The target is the chromosome partition protein Smc from Nitrobacteraceae, or possibly one domain of it. Smc proteins help organize and segregate chromosomes.

Target sequence: MTNDSPRGPQTSIEKESELRRARDRMIARDRLIDEMVENNERQIKNEHARGGAEIELACARREAAGAQAGAAANAELDRAAARLEALRQEHRRLVAEREWLNTSLREIDNGPSSDEHERSGHA

The site lies mostly along a helical stretch where hydrophobic side chains are interspersed with charged ones. The starting design is a 66-residue minibinder with three helices.

Starting sequence: VTFEEVRKEFEENKKDFIEFGPEFKEIADSWEAKLNRAEEKNDEFLLALVSLQVAGMKRFLEEFSN

The two are predicted to dock like this:
Amino acid sequence: MTNDSPRGPQTSIEKESELRRARDRMIARDRLIDEMVENNERQIKNEHARGGAEIELACARREAAGAQAGAAANAELDRAAARLEALRQEHRRLVAEREWLNTSLREIDNGPSSDEHERSGHA
Amino acid sequence: VTFEEVRKEFEENKKDFIEFGPEFKEIADSWEAKLNRAEEKNDEFLLALVSLQVAGMKRFLEEFSN
């Protein structure tokens, strides 16, 4: 009688507090999922833009390497290289954001003491 | 995971989940909208994210449905 379970809800106040925390956790998860979707859409658009910029840079390099290359061809080369680099910077930011979102989602699901950074279903 | 598996699990658990109050119904409605969008666009990335939401719903019900 004196040694009860150290867990389990012991009052209606404790049960309501646990329910509220669970609700808030699920709202936070839903918000993170929305951000993951937006991040994925931006990564897809960025991937397409980088593909196009890579082609444009290759073309600009060929023009600048020609025997008749001048200031205009070199300026175009510089512009194409800068555009590709800006898109690569954006890609790195989107990837870092994705990693942060994944980590945040795992922390919500498992709390601060999560021992797995990977999904267990890979085996 | 398939669209059919996620839809089935969502529908199996939604009724018990929304009985916890209007905030839980709003959460379920948001998740259902995402599932509908994934099904309409055949979007497997979004489906995987919704599958995580359905797993969370099931864990909640296991904890609080007594």
């Amino acid at each position: 009688m004196t040694n009860d379970s150290p867990r389990g809800p012991q009052t209606s106040i404790e049960k309501e507090s646990e329910l509220r925390r669970a609700r808030d956790r699920m709202i936070a998860r839903d918000r993170l999922i929305d951000e993951m979707v937006e991040n994925n859409e931006r990564q897809i658009k960025n991937e397409h833009a980088r593909g196009g910029a890579e082609i444009e840079l290759a073309c600009a390099r060929r023009e600048a390497a020609g025997a008749q290359a001048g200031a205009a061809a070199n300026a175009e080369l510089d512009r194409a290289a800068a555009r590709l680099e800006a898109l690569r910077q954006e890609h790195r930011r989107l990837v870092a954001e994705r990693e942060w979102l994944n980590t945040s989602l795992r922390e919500i699901d498992n709390g601060p003491s999560s021992d797995e950074h990977e999904r267990s279903g890979h085996a | 995971v398939t669209f059919e598996e996620v839809r089935k699990e969502f529908e199996e658990n939604k009724k018990d989940f929304i009985e916890f109050g209007p905030e839980f119904k709003e959460i379920a409605d948001s998740w259902e909208a995402k599932l509908n969008r994934a099904e309409e666009k055949n979007d497997e990335f979004l489906l995987a994210l919704v599958s995580l939401q359905v797993a969370g719903m099931k864990r909640f019900l296991e904890e609080f449905s007594n």

Every structure and binding effect described here is a computed estimate, and none has been tested at the bench. Each candidate is made from the best design so far, the incumbent, and compared with it.

## F20W

In the binder's first helix, Phe20 rests against target Leu19. How does F20W affect recognition of the target? Recognition is predicted to suffer, so the starting design stays.

The variant has no reliable modelled placement, leaving its contacts unknown. Tryptophan's larger double ring may not fit the space beside Leu19.

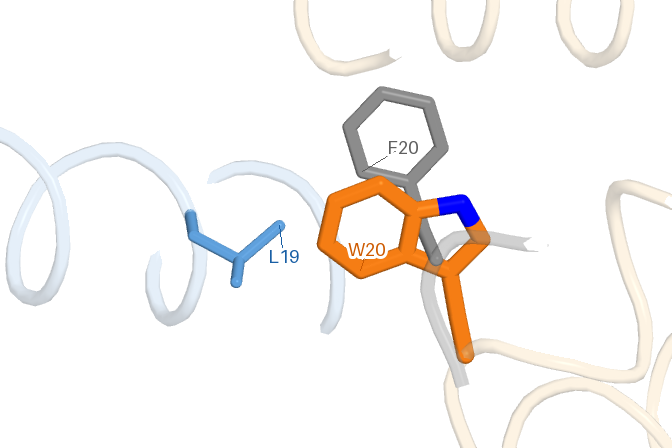
F20W beside target Leu19, with the old side chain in gray, the new one in orange and the target residue in blue. Here and below, any dashes link polar atoms that lie close in one sampled model; some don't hold up in repeat predictions, and the text doesn't count them.

## L52S+F60Q

In helix 3, binder Leu52 makes a backbone hydrogen bond to target Arg29, while Phe60 covers target Leu19, Ala22 and Met26. Is L52S+F60Q worth synthesizing for tighter binding? Likely yes: predicted binding improves, and the pair is carried forward.

Ser52 has no steady target contact in this model. Gln60 touches Met26 and hydrogen-bonds to target Arg25, and binder Ile27 also reaches Met26. These gains may offset the lost aromatic packing, but neither mutation can be credited alone.

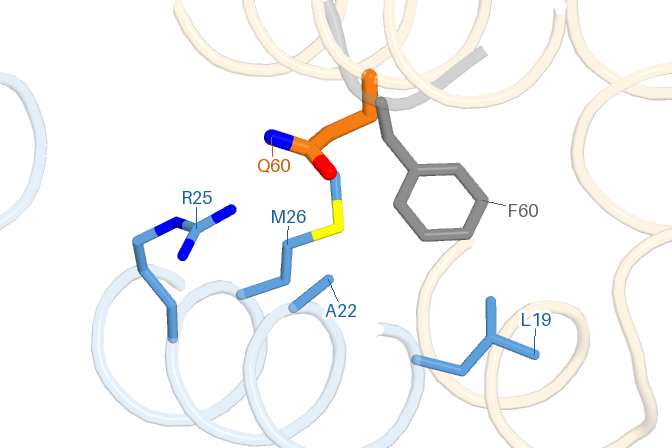
F60Q with target Leu19, Ala22, Arg25 and Met26.

## Q53Y

Binder Gln53, in helix 3, lies against target Arg29 and Ile33. Does Q53Y represent an improvement in binding? No, the prediction is a large regression, and Gln53 stays.

No dependable bound arrangement emerges. A rigid tyrosine ring could crowd a spot that suits a slimmer, flexible amide.

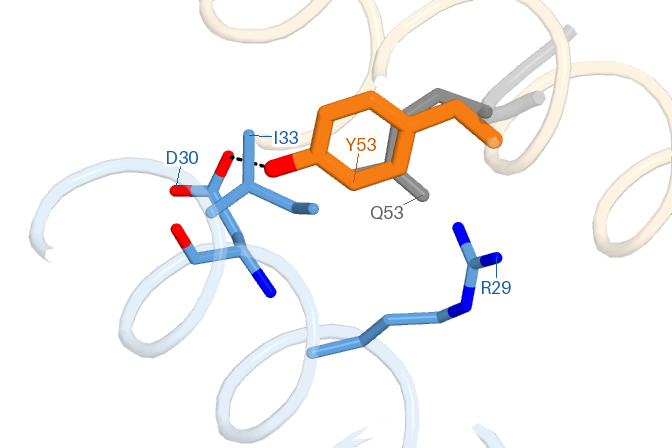
Q53Y with target Arg29, Asp30 and Ile33.

## R59I

Further along helix 3, binder Arg59 only grazes target Asp109. Does R59I leave affinity intact? No, predicted affinity drops, and the incumbent stands.

The complex is too uncertain to read, and so faint an original contact does not explain the loss. Isoleucine, which branches close to the backbone, may suit this helix less well than arginine.

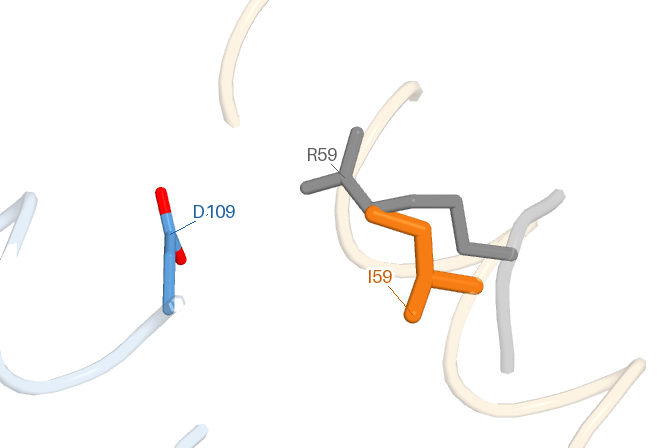
R59I with target Asp109.

## L49V+F64I

On binder helix 3, Leu49 meets target Ile33 and Met36, and Phe64 meets target Leu19 and Ala22. Does L49V+F64I outperform the incumbent? No, it is predicted to underperform by a wide margin, and both mutations are dropped.

The binder cannot be placed with confidence. Both replacements are hydrophobic but smaller, so they may loosen two separate patches at once. Their individual shares of the loss are unknown.

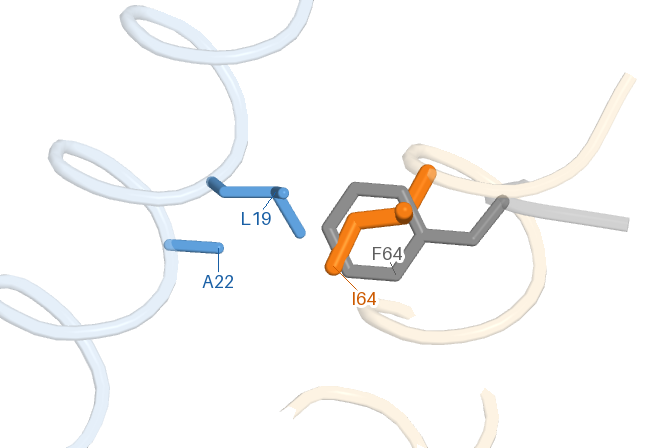
F64I with target Leu19 and Ala22.

## K34R

Binder Lys34, in helix 2, forms salt bridges with target Asp30 and Asp34 and leans on target Ile33. What does K34R do to recognition? Predicted recognition suffers badly, so lysine stays.

The model offers no trustworthy view of the new contacts. Since arginine keeps the positive charge, shape probably matters: its broad guanidinium group may not fit where lysine's compact tip reaches both aspartates.

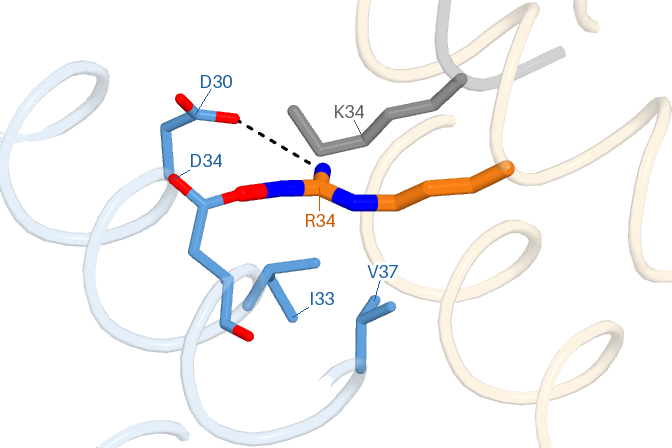
K34R with target Asp30, Ile33, Asp34 and Val37.

## I27L

The binder's Ile27, in helix 2, touches Met26 and Ile27 of the target. Is I27L worth making for a tighter grip? Probably so: it is predicted to bind better and becomes the incumbent.

Leu27 keeps both contacts and adds target Asp30. Moving the branch point away from the backbone may improve the fit without adding bulk, and leucine generally favors helices more than isoleucine does.

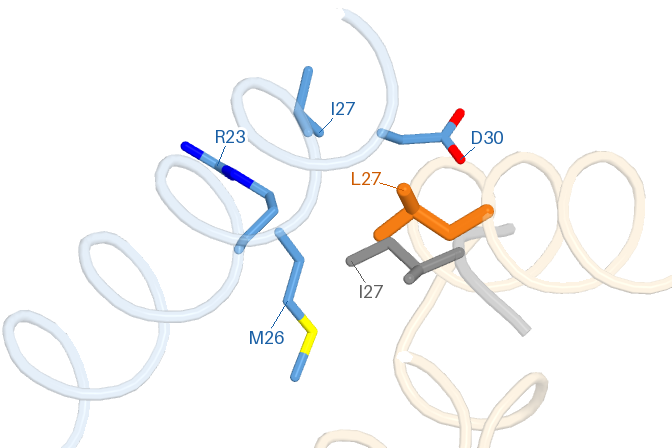
I27L with target Arg23, Met26, Ile27 and Asp30.

## L46A

Early in helix 3, binder Leu46 just brushes target Val37. Does L46A improve binding? Yes, the computed improvement is large, and Ala46 is carried forward.

Alanine now sits against Val37. Binder Lys41 gains a salt bridge to target Glu41, although binder Asp43 also comes near that like-charged glutamate. Trimming the side chain plausibly lets this end of the binder settle closer.

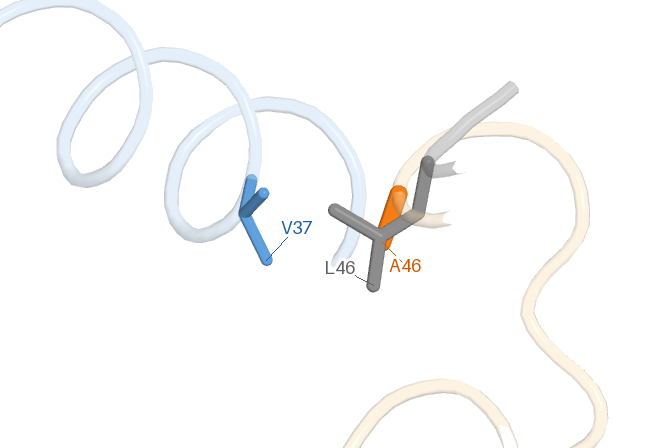
L46A with target Val37.

## S51A

Binder Ser51, in helix 3, makes no consistent contact with the target. Does S51A preserve affinity? Yes, predicted affinity is intact, but with no clear gain the incumbent stays.

Ala51 does not engage the target either, which may explain the tie. Elsewhere, a hydrogen bond from binder Gln53 to target Arg29 disappears at no apparent cost.

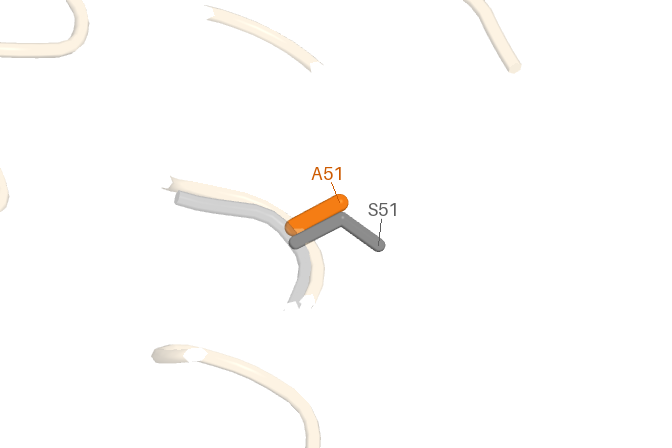
S51A, with no target residue close enough to be drawn.

## Q60F

Binder Gln60 currently rests on target Met26, and Q60F would restore the starting residue in helix 3. Does this candidate outperform the incumbent? Yes, it is predicted to bind better, and it takes over.

Phe60 again spans target Leu19, Ala22 and Met26. Binder Phe24 gains contact with Met26, and binder Phe64 with Ala22. This hydrophobic packing seems to outweigh losing the Gln53 hydrogen bond to target Arg29 and bringing binder Glu63 near target Glu18. The earlier paired gain may therefore have owed more to L52S, though that mutation was never tested alone and the binder has since changed.

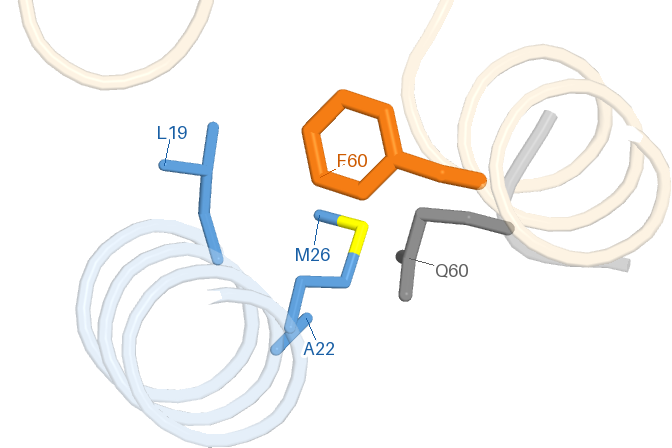
Q60F with target Leu19, Ala22 and Met26.

## E23R

In helix 2, binder Glu23 lies along target Arg23 and forms a salt bridge with it. How does E23R affect recognition? It looks essentially the same in the prediction, and Glu23 stays.

The new arginine loses the salt bridge but still touches the target's arginine. Tolerance of a charge reversal suggests that the bridge contributes little.

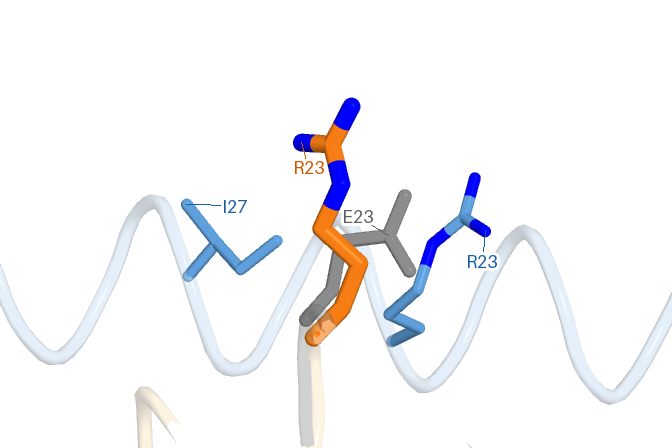
E23R with target Arg23 and Ile27.

## K41H

At the end of helix 2, binder Lys41 pairs with target Glu41. Is K41H worth synthesizing for tighter binding? Probably not, as predicted binding looks unchanged. Lysine is retained.

The shorter, mostly neutral histidine makes no lasting target contact. The lost bridge may be exposed to water, where charge pairs often yield little net benefit.

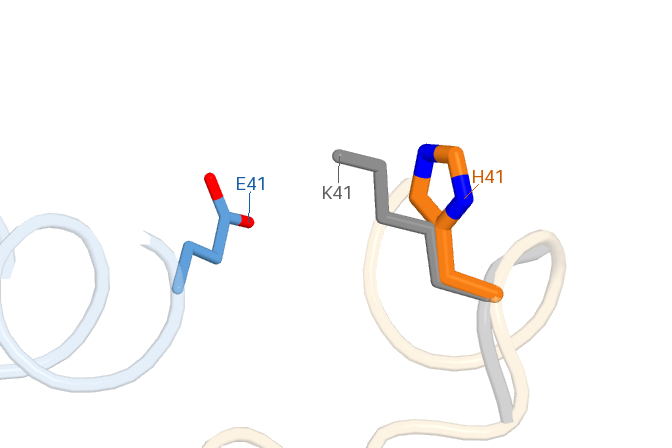
K41H with target Glu41.

## K41R

K41R replaces the same binder lysine, still bridged to target Glu41, with another positive residue. Is this an improvement? No, modelled binding is neither better nor worse, and the incumbent holds.

Arg41 keeps the bridge but approaches the positively charged target Lys45. Attraction and repulsion could cancel, though the histidine result suggests more simply that this position matters little.

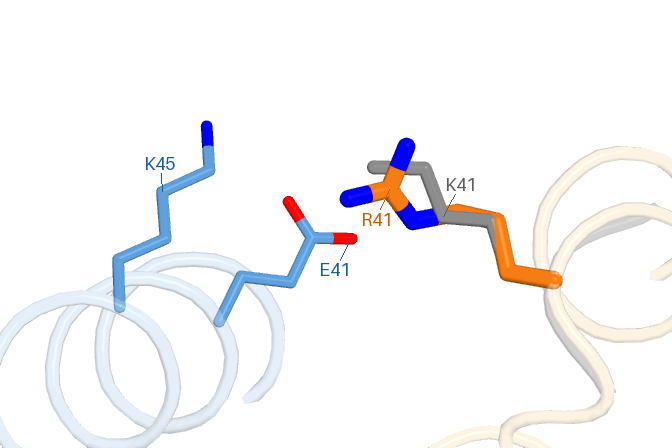
K41R with target Glu41 and Lys45.

## E23D+N42G

Binder Glu23 touches and pairs with target Arg23, while Asn42, in a binder loop, has no steady target partner. Does E23D+N42G leave affinity intact? Yes, computed affinity is about the same, and neither mutation is adopted.

Asp23 keeps both the packing and the salt bridge, and Gly42 remains unengaged. The tie probably reflects an interface that has hardly changed.

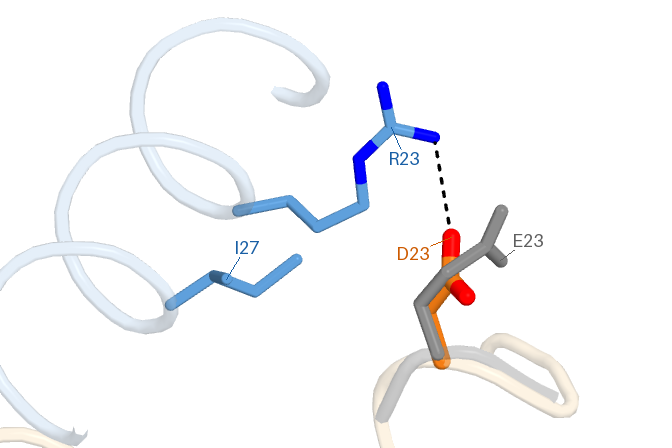
E23D with target Arg23 and Ile27.

## E23A

E23A removes the charge that binder Glu23 offers to target Arg23. Does it outperform the incumbent? No, the two are predicted to perform alike, so glutamate remains.

Ala23 still touches Arg23, without a salt bridge. Negative, positive and neutral residues have now fared similarly here, suggesting that charge at this position is dispensable.

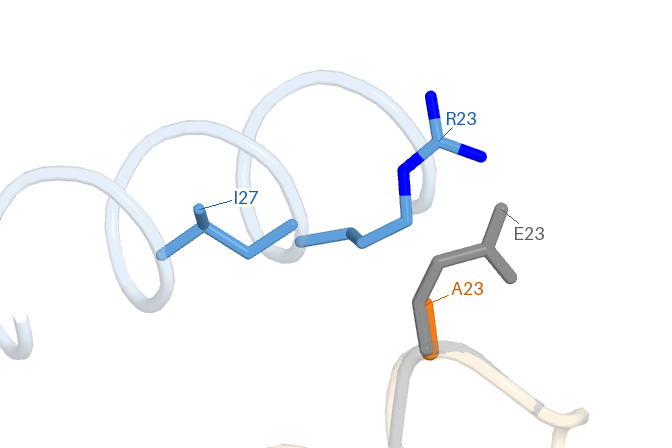
E23A with target Arg23 and Ile27.

## F24Y

Binder Phe24, in helix 2, nestles against target Leu19, Arg23 and Met26. What effect does F24Y have on recognition? Predicted recognition is essentially unchanged, and phenylalanine stays.

Tyr24 holds on to Arg23 and Met26 but loses Leu19. The shared aromatic ring probably preserves enough of the packing.

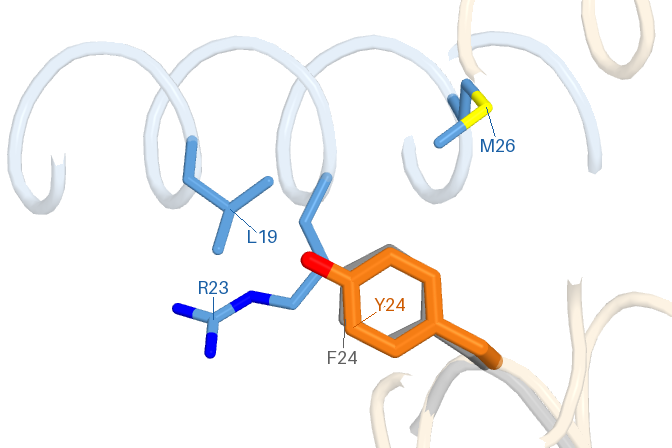
F24Y with target Leu19, Arg23 and Met26.

## R37K

Binder Arg37, in helix 2, forms a salt bridge with target Glu41. Is R37K worth making if the goal is tighter binding? Probably not: expected binding looks unchanged, and Arg37 is kept.

The shorter lysine finds no stable target contact. Binder Lys41 may compensate, or this bridge may simply add little.

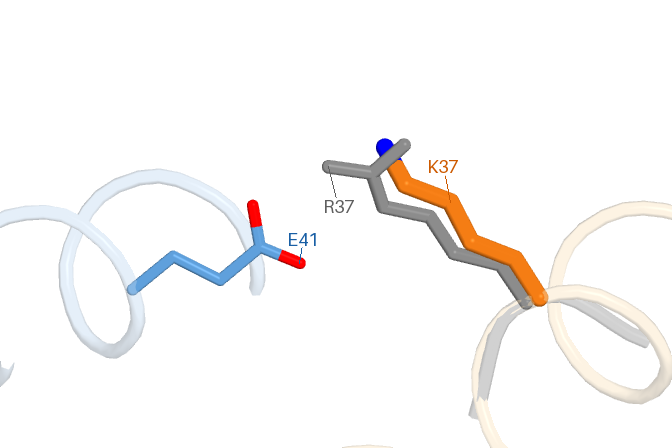
R37K with target Glu41.

## The final design and what the target wants

The best design is the incumbent established by Q60F. It carries I27L+L46A+L52S relative to the start and is predicted to bind far better, with a confidently modelled interface.

Final sequence: VTFEEVRKEFEENKKDFIEFGPEFKELADSWEAKLNRAEEKNDEFALALVSSQVAGMKRFLEEFSN

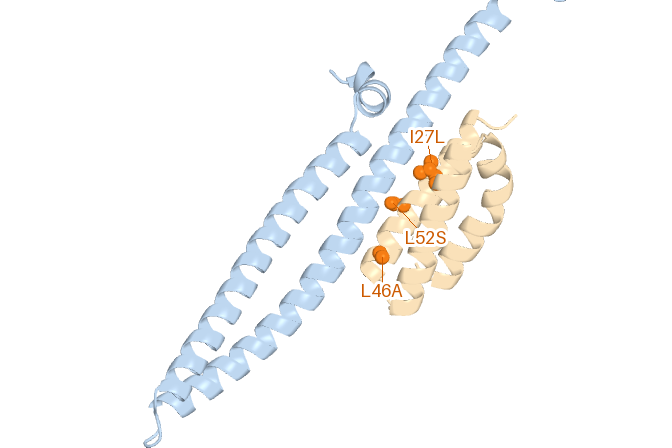
The final complex, with the target in pale blue, the binder in pale orange and side chains that differ from the start as orange spheres.

The predictions favor aromatic cover over target Leu19, Ala22 and Met26, supplied by binder Phe17, Phe20, Phe24, Phe60 and Phe64. Phenylalanine beats glutamine at 60 in the direct comparison, and tyrosine is tolerated at 24, but tryptophan at 20 is best avoided.

Around target Asp30, Ile33 and Asp34, they favor leucine at binder position 27, lysine at 34 and glutamine at 53. Arginine at 34 and tyrosine at 53 carry large predicted penalties. In the final model, binder Ser30, Trp31 and Gln53 hydrogen-bond to Asp30, and Ser52 to target Arg29, although the separate value of these bonds is unknown.

Facing target Val37, the predictions strongly favor a small alanine over leucine at binder position 46. They argue against shrinking binder Leu49 and Phe64 together, or replacing Arg59 with isoleucine. The salt bridges from binder positions 23, 37 and 41 each appear expendable, so the modelled priorities are close hydrophobic fit and a well-placed lysine at the target's central aspartates.